The target is a DUF2378 family protein from Polyangium, or possibly one domain of it: MLLTDARFDLPPDLPFAPGASPFRQKGHVYRGNHDFMNKRVPGGLPAIREALPAPALVKFFEQRFEVSEWYDSLPNVYLQDAAARARGVPFEEHARELGVWHARERLKGFYSVLLRAASTESVAVWAPRVPSMYYSFGKFQTQIVGPRRVSLSVRGVPVILARWLGAIMAAAGGEMVLMAGARDLHCEFPSAEPEGTAYGVPVCRLEGEVTWR

The starting design is a 93-residue minibinder: LTRGELKRPLSEEEWNSVSPKVRELLYRVLNSGDSDEDVNEVIRNARKYSIPELISLAWGFHYFVKGSKGPLSTHASYLAFRVMSLVDEMEEE

In silico complex, binder last:
Amino acid sequence: MLLTDARFDLPPDLPFAPGASPFRQKGHVYRGNHDFMNKRVPGGLPAIREALPAPALVKFFEQRFEVSEWYDSLPNVYLQDAAARARGVPFEEHARELGVWHARERLKGFYSVLLRAASTESVAVWAPRVPSMYYSFGKFQTQIVGPRRVSLSVRGVPVILARWLGAIMAAAGGEMVLMAGARDLHCEFPSAEPEGTAYGVPVCRLEGEVTWR
Amino acid sequence: LTRGELKRPLSEEEWNSVSPKVRELLYRVLNSGDSDEDVNEVIRNARKYSIPELISLAWGFHYFVKGSKGPLSTHASYLAFRVMSLVDEMEEE
Repeated sequence: MLLTDARFDLPPDLPFAPGASPFRQKGHVYRGNHDFMNKRVPGGLPAIREALPAPALVKFFEQRFEVSEWYDSLPNVYLQDAAARARGVPFEEHARELGVWHARERLKGFYSVLLRAASTESVAVWAPRVPSMYYSFGKFQTQIVGPRRVSLSVRGVPVILARWLGAIMAAAGGEMVLMAGARDLHCEFPSAEPEGTAYGVPVCRLEGEVTWR
Repeated sequence: LTRGELKRPLSEEEWNSVSPKVRELLYRVLNSGDSDEDVNEVIRNARKYSIPELISLAWGFHYFVKGSKGPLSTHASYLAFRVMSLVDEMEEE
């Protein structure tokens, strides 16, 4: 399955009630996303929540997210779609901008010193694996496949999240490699291969690569 | 809540004065596996250390980054990133 399809149609129902799925992400992720929305979207998070397609999704996003706690990850794609529509931009453009913004807000002080000292090859190898600290799912693998070329794969990704995670990982990971000194960076996950189900949810393997000069 | 990190690089003298406990941890962690599972376990266990100890550890890994290349430098840079990320999380809690 190619992730380049311009249409983004979410299923009308989640396979779990919001909050109940075993696919978890840290509250840190939701807090960063909500901070972006409050700063960059007219009406902020409240306006985006009102546009969600179901009352249960609205209720899920009315809770306080604690930075170190784990929360259902599946509802996030609906919030991000609503945010993209409120911004009047394509879904992947929204995800890219959020990913770059979040990376730049984080990559100050110590992080910038570290990334400038590290080689671009080192950062390209581990930056795509950073999501493993924030998601309870996904098997992240990177491999050097040539000079200034790293292949990436992530197994066990819910299909419903593939476009979101592919775009946000490429954006945030790419920003880190750029800060490490890369030029002419290309970082994307152009494909997702179906790989059965987990907990009754269709899952896939994301495939991508990072190249630079 | 932190608007930007004001944590400054440690001098060589400051690093050399870091407690033996933290220096021993640095070497133990550098010799651990580099899988996501191994790194996540190391970071989970690191929560028992104080924030100043963890900041010192992150700068310790950073000095290995500056001094080396290849797989060790890659591992050290990732650990530095992950340890400071833990500090940020603990400060935000």

The site is mostly helical. Target residues F110, Y111, V113, L114, W126, V130 and M133 form a largely nonpolar surface, accompanied by charged R106, R129 and K26. The binder meets it mainly with helices 4 and 5, helped by helix 3. All structures and binding effects here come from computation, not laboratory tests. Each mutant is compared with the baseline, the best design so far, and mutations always refer to the binder.

Does the mutant with F81Y and E92F, both in helix 5, improve binding? No, the prediction is a large regression. F81 lies against target R106, Y111, W126, V130 and M176. Tyrosine trades R106 for L114, and its hydroxyl may suit these mostly greasy surroundings poorly. F92 keeps target V67 and adds R31, but sheds a charge. Either mutation could be responsible.

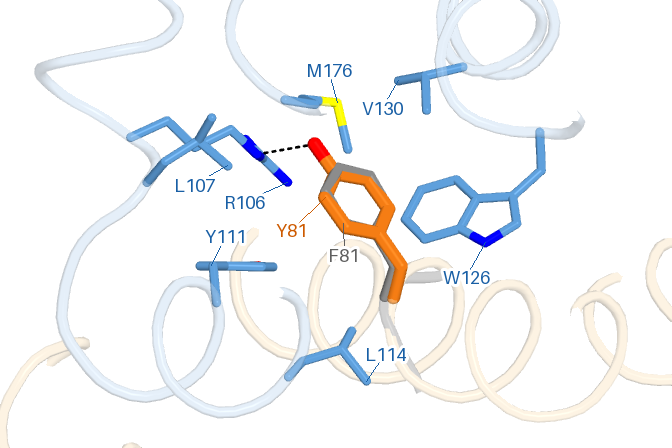
F81Y among target R106, Y111, W126, V130 and M176, with the old side chain gray, the new one orange and target residues blue. These views use one predicted model apiece and draw its polar contacts as dashes; the text follows the consensus of the predictions, so the two can differ.

Imagine D36E in helix 3 together with R82L in helix 5. How would affinity compare? It is predicted to be far lower. In the baseline, D36 forms a salt bridge with target R129, and R82 rests on target M133. The mutant has no reliable placement, so its contacts cannot show which change matters.

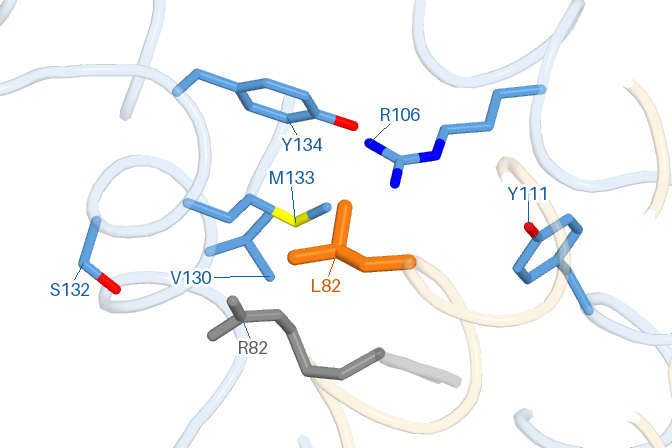
R82L, overlaid on the baseline pose, near target R106, M133 and Y134.

Is M84Q, in helix 5, one to keep, cut or shrug at? Cut; predicted binding worsens greatly. M84 nestles against target F110 and Y111. No dependable pose emerges for glutamine, whose polar amide is plausibly a poor replacement for methionine against aromatic rings.

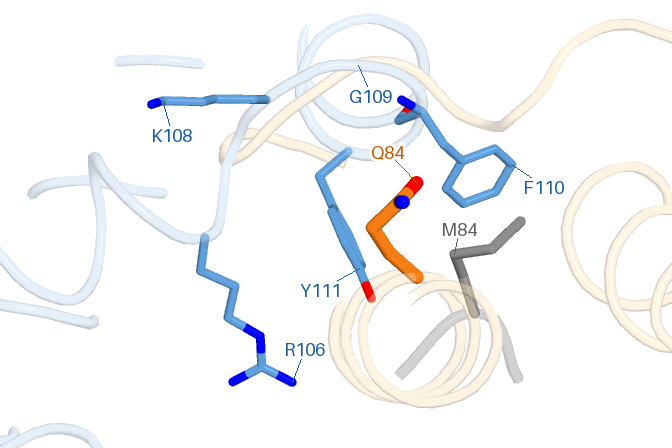
M84Q, overlaid on the baseline pose, beside target F110 and Y111.

How does S85A, next along the helix, alter the interaction? The modelled interaction is essentially unaltered, so the baseline stays. Alanine gives up serine's hydrogen bond to target R106 but retains the backbone hydrogen bond with target Y111 and the contact with M133. The hydroxyl appears dispensable.

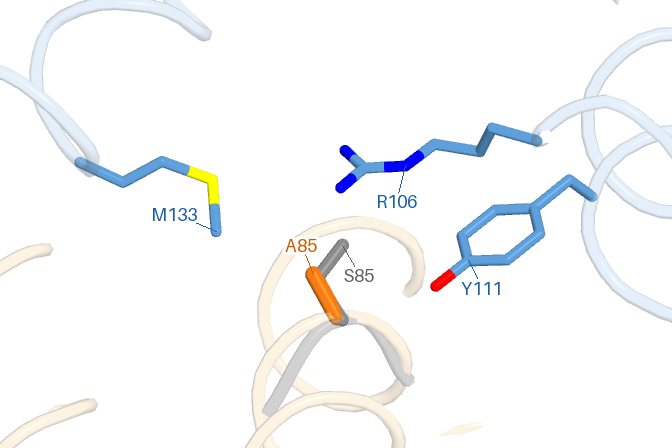
S85A near target R106, Y111 and M133.

Do R3E, in the N-terminal loop, and Y78K, in helix 5, bring an improvement? No, a large predicted regression, with no trustworthy pose. R3 has no stable target contact, whereas Y78 leans on target W126 and R129. Lysine removes a ring and may put positive charge near that arginine, a likely problem that this pair cannot isolate.

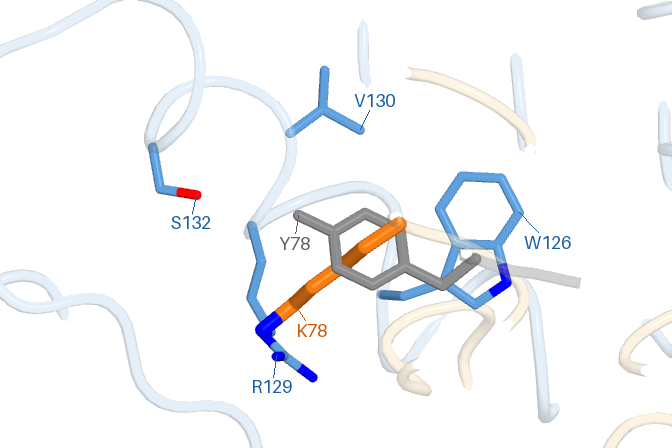
Y78K, overlaid on the baseline pose, near target W126 and R129.

Suppose D36E is paired with H62T, in helix 4. Where does affinity land? Higher, by prediction, and both mutations enter the baseline. The longer E36 keeps the salt bridge to target R129 and hydrogen-bonds to S132, which aspartate only rested against. The smaller T62 keeps target L114 but lets go of V113. Credit cannot be divided, though glutamate's acceptance here casts suspicion on R82L in the earlier pair.

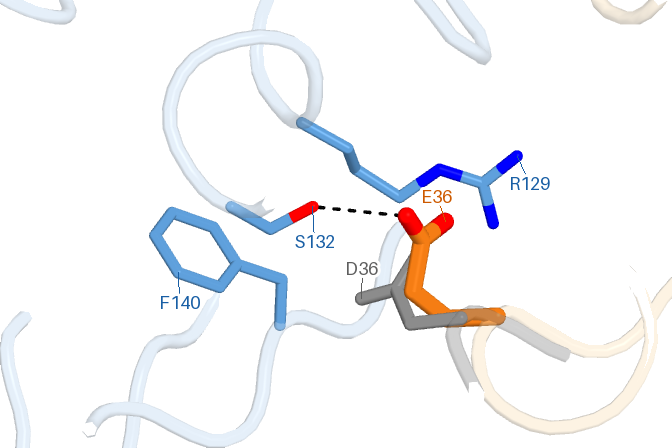
D36E with target R129, S132 and F140.

What is the call on M84Q with S85A? Cut; computed binding worsens. Q84 still touches target F110 and Y111 but loses its backbone hydrogen bond with Y111, while A85 again forfeits the bond to target R106. Since S85A alone was neutral on the starting design, glutamine is the likelier cause.

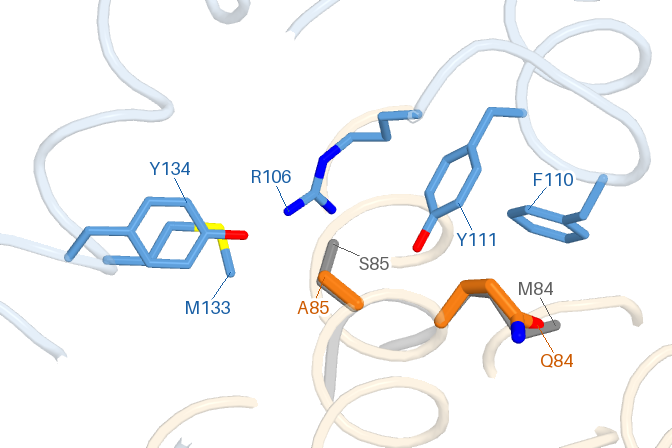
M84Q and S85A near target R106, F110, Y111 and M133.

What does S77A, in helix 5, do to the interaction? It leaves predicted binding about level and is not adopted. Serine both hydrogen-bonds to target W126 and sits against it, while alanine keeps only the packing. A small side chain seems to be enough.

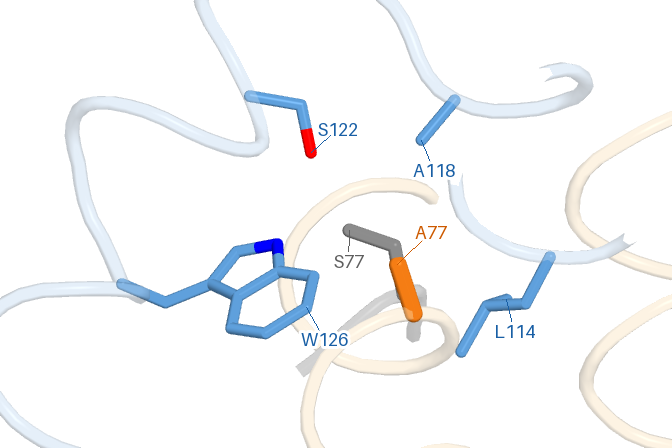
S77A near target L114, S122 and W126.

Is M84Q alone an improvement on the present baseline? No, it is a large predicted regression. Q84 retains methionine's contacts with target F110 and Y111, but binder E36 loses its bonds to target R129 and S132, and new contacts form around target A117 to S119. The binder appears to shift, and touching the same rings need not mean suiting them.

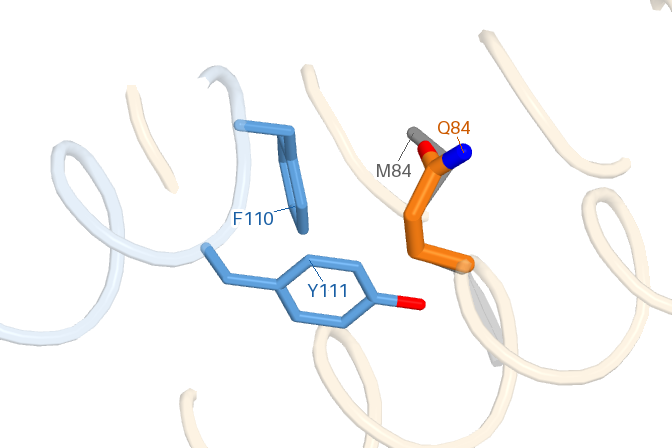
M84Q against target F110 and Y111.

Picture the baseline with only Y78F. How does its affinity compare? The predicted affinity is lower. Phenylalanine keeps target W126 and adds R129, so the contacts do not explain the drop. Tyrosine's hydroxyl may simply suit a spot so close to charged and polar target residues.

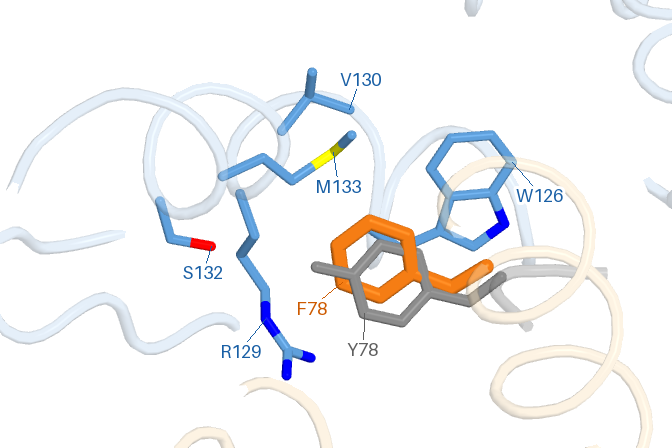
Y78F near target W126, R129 and S132.

Keep, cut or indifferent for R82Y? Cut; modelled binding weakens. Tyrosine rests on target M133 as arginine did, but the hydrogen bonds from binder E36 to target S132 and binder S85 to target R106 disappear. A rigid ring may fit less easily than a flexible, charged chain.

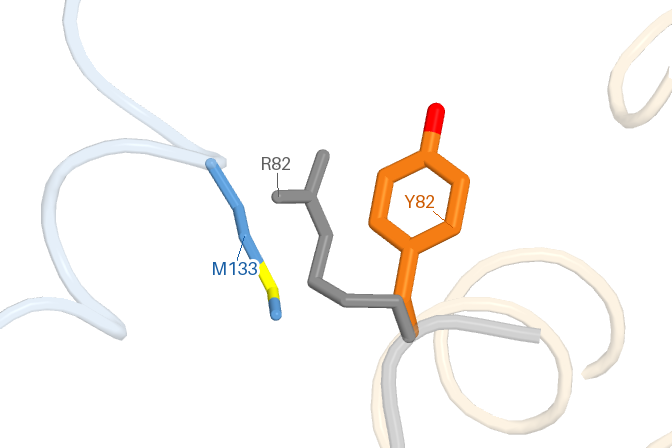
R82Y beside target M133.

How does V29A, in helix 2, combined with M84Q affect the interaction? The predicted interaction is diminished. Neither valine nor alanine at 29 steadily touches the target, and Q84 preserves the contacts with target F110 and Y111. Those contacts explain little, but the result fits the other Q84 mutants.

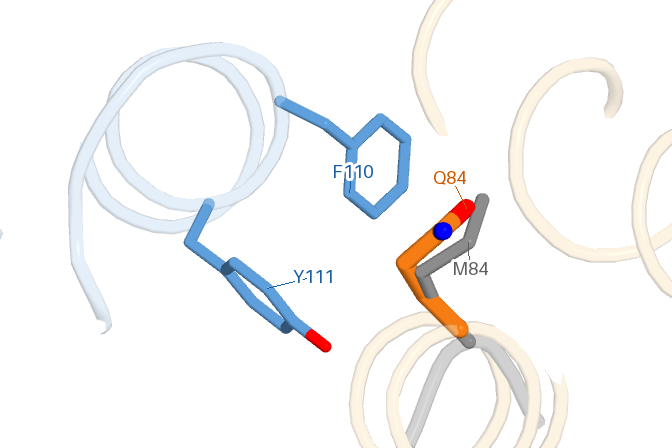
M84Q next to target F110 and Y111.

Does L1V, at the tip of the N-terminal loop, improve binding? Yes, a predicted improvement, and it joins the baseline. Neither side chain makes lasting contact with the target. Elsewhere, binder P9 gains target A117 as binder K66 loses it, and binder T62 moves from target L114 to F110. Any benefit seems indirect, and the contacts leave its cause unclear.

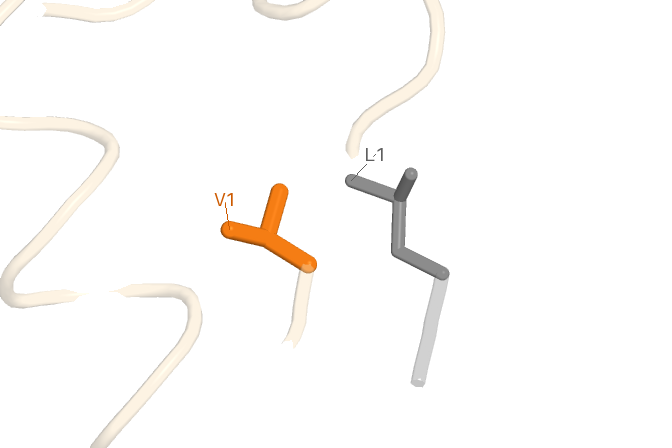
L1V, with the previous binder overlaid on the new pose and no target residue near enough to draw.

Consider a version differing only by V65I, in helix 4. How would affinity compare? It is computed to be lower. Both side chains meet target A117 and A118, but binder T62 loses target F110. The extra methyl group may nudge the helix where valine already fits, although contacts gained elsewhere make this uncertain.

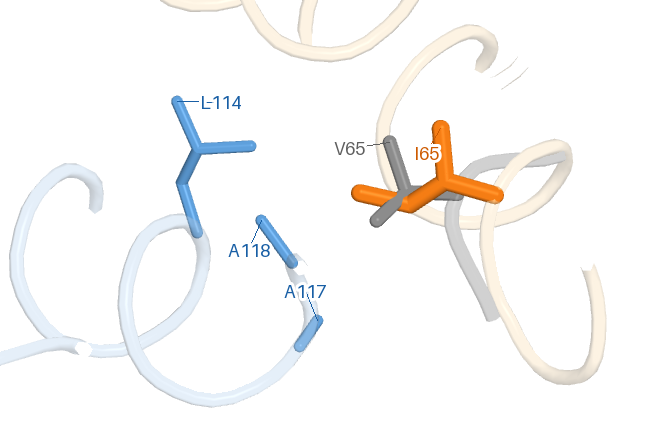
V65I near target L114, A117 and A118.

What is the verdict on K7D with R8F, in the N-terminal loop? Cut; predicted binding worsens. The original residues only graze target V113, and their replacements make no steady contact. Binder P9 loses target A117 and binder T62 loses F110. Replacing these positive residues may reposition the loop, but their effects cannot be separated.

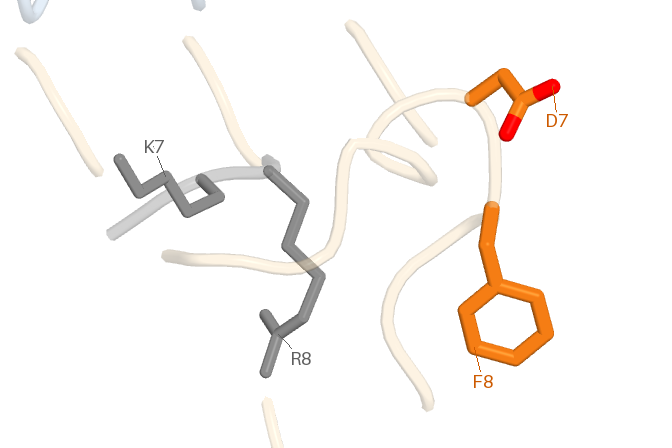
K7D and R8F, with the previous binder overlaid on the new pose and no target residue near enough to draw.

How does F81L change the interaction? It is greatly diminished in the prediction. Leucine holds on to target Y111 and W126 but no longer reaches R106, V130 or M176. Being greasy is apparently insufficient, since this pocket seems to need the ring's size and shape.

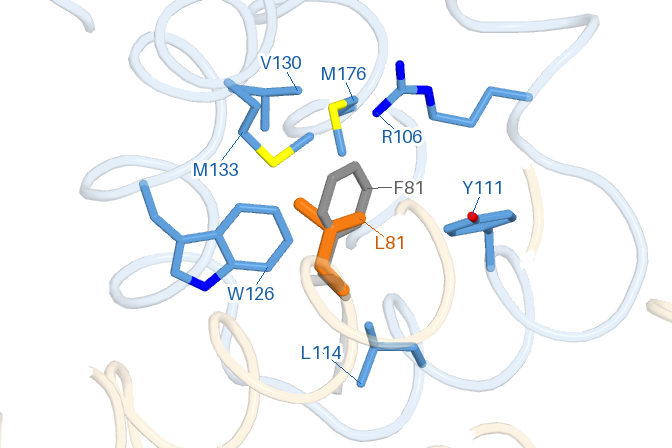
F81L among target R106, Y111, W126, V130 and M176.

Does Y78R represent an improvement? No, a large predicted regression. Tyrosine lies on target W126, whereas the arginine mutant finds no reliable pose. As with lysine, losing the ring and bringing positive charge toward target R129 is a plausible explanation.

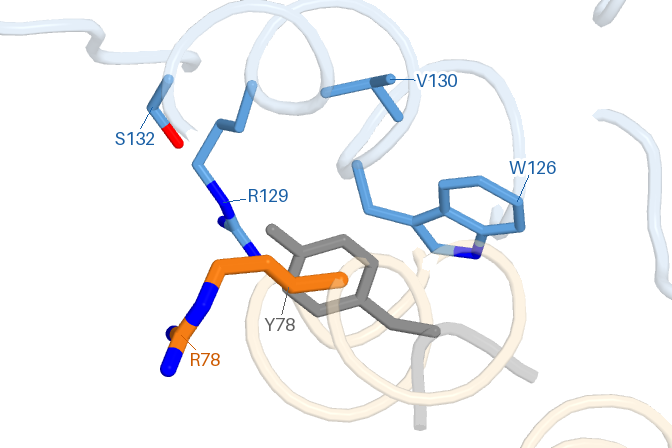
Y78R, overlaid on the baseline pose, near target W126 and R129.

The best design carries L1V, D36E and H62T, has a confidently modelled interface, and is predicted to bind far better than the start: VTRGELKRPLSEEEWNSVSPKVRELLYRVLNSGDSEEDVNEVIRNARKYSIPELISLAWGFTYFVKGSKGPLSTHASYLAFRVMSLVDEMEEE

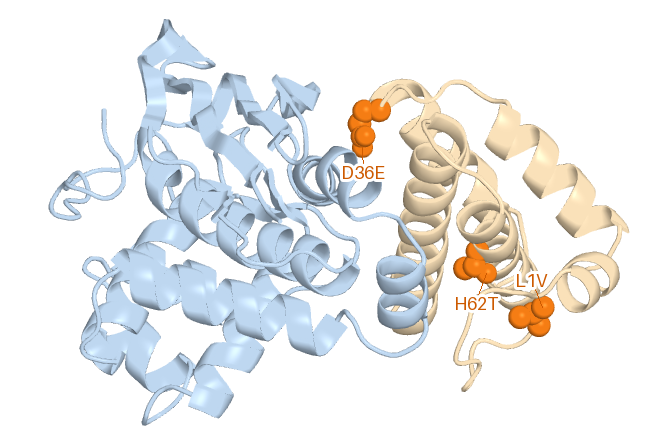
The final complex, with the target pale blue, the binder pale orange and side chains that differ from the start as orange spheres.

What does this target want from a binder? The predictions favor a nonpolar core on helix 5: phenylalanine at 81 in the pocket around target W126, V130 and M176, and methionine at 84 against target F110 and Y111. They prefer tyrosine at 78 beside target W126, arginine at 82 on target M133, and compact valine at 65 against target A117 and A118. Glutamate at 36, bonded to target R129 and S132, is favored together with threonine at 62, while valine at 1 helps for unclear reasons. Positions 77 and 85 each accept serine or alanine.

The predictions argue against glutamine at 84, a smaller side chain at 81, positive charge or loss of the hydroxyl at 78, tyrosine at 82 and extra bulk at 65. Several disfavored mutants keep their local contacts, so look at the whole interface when judging a change.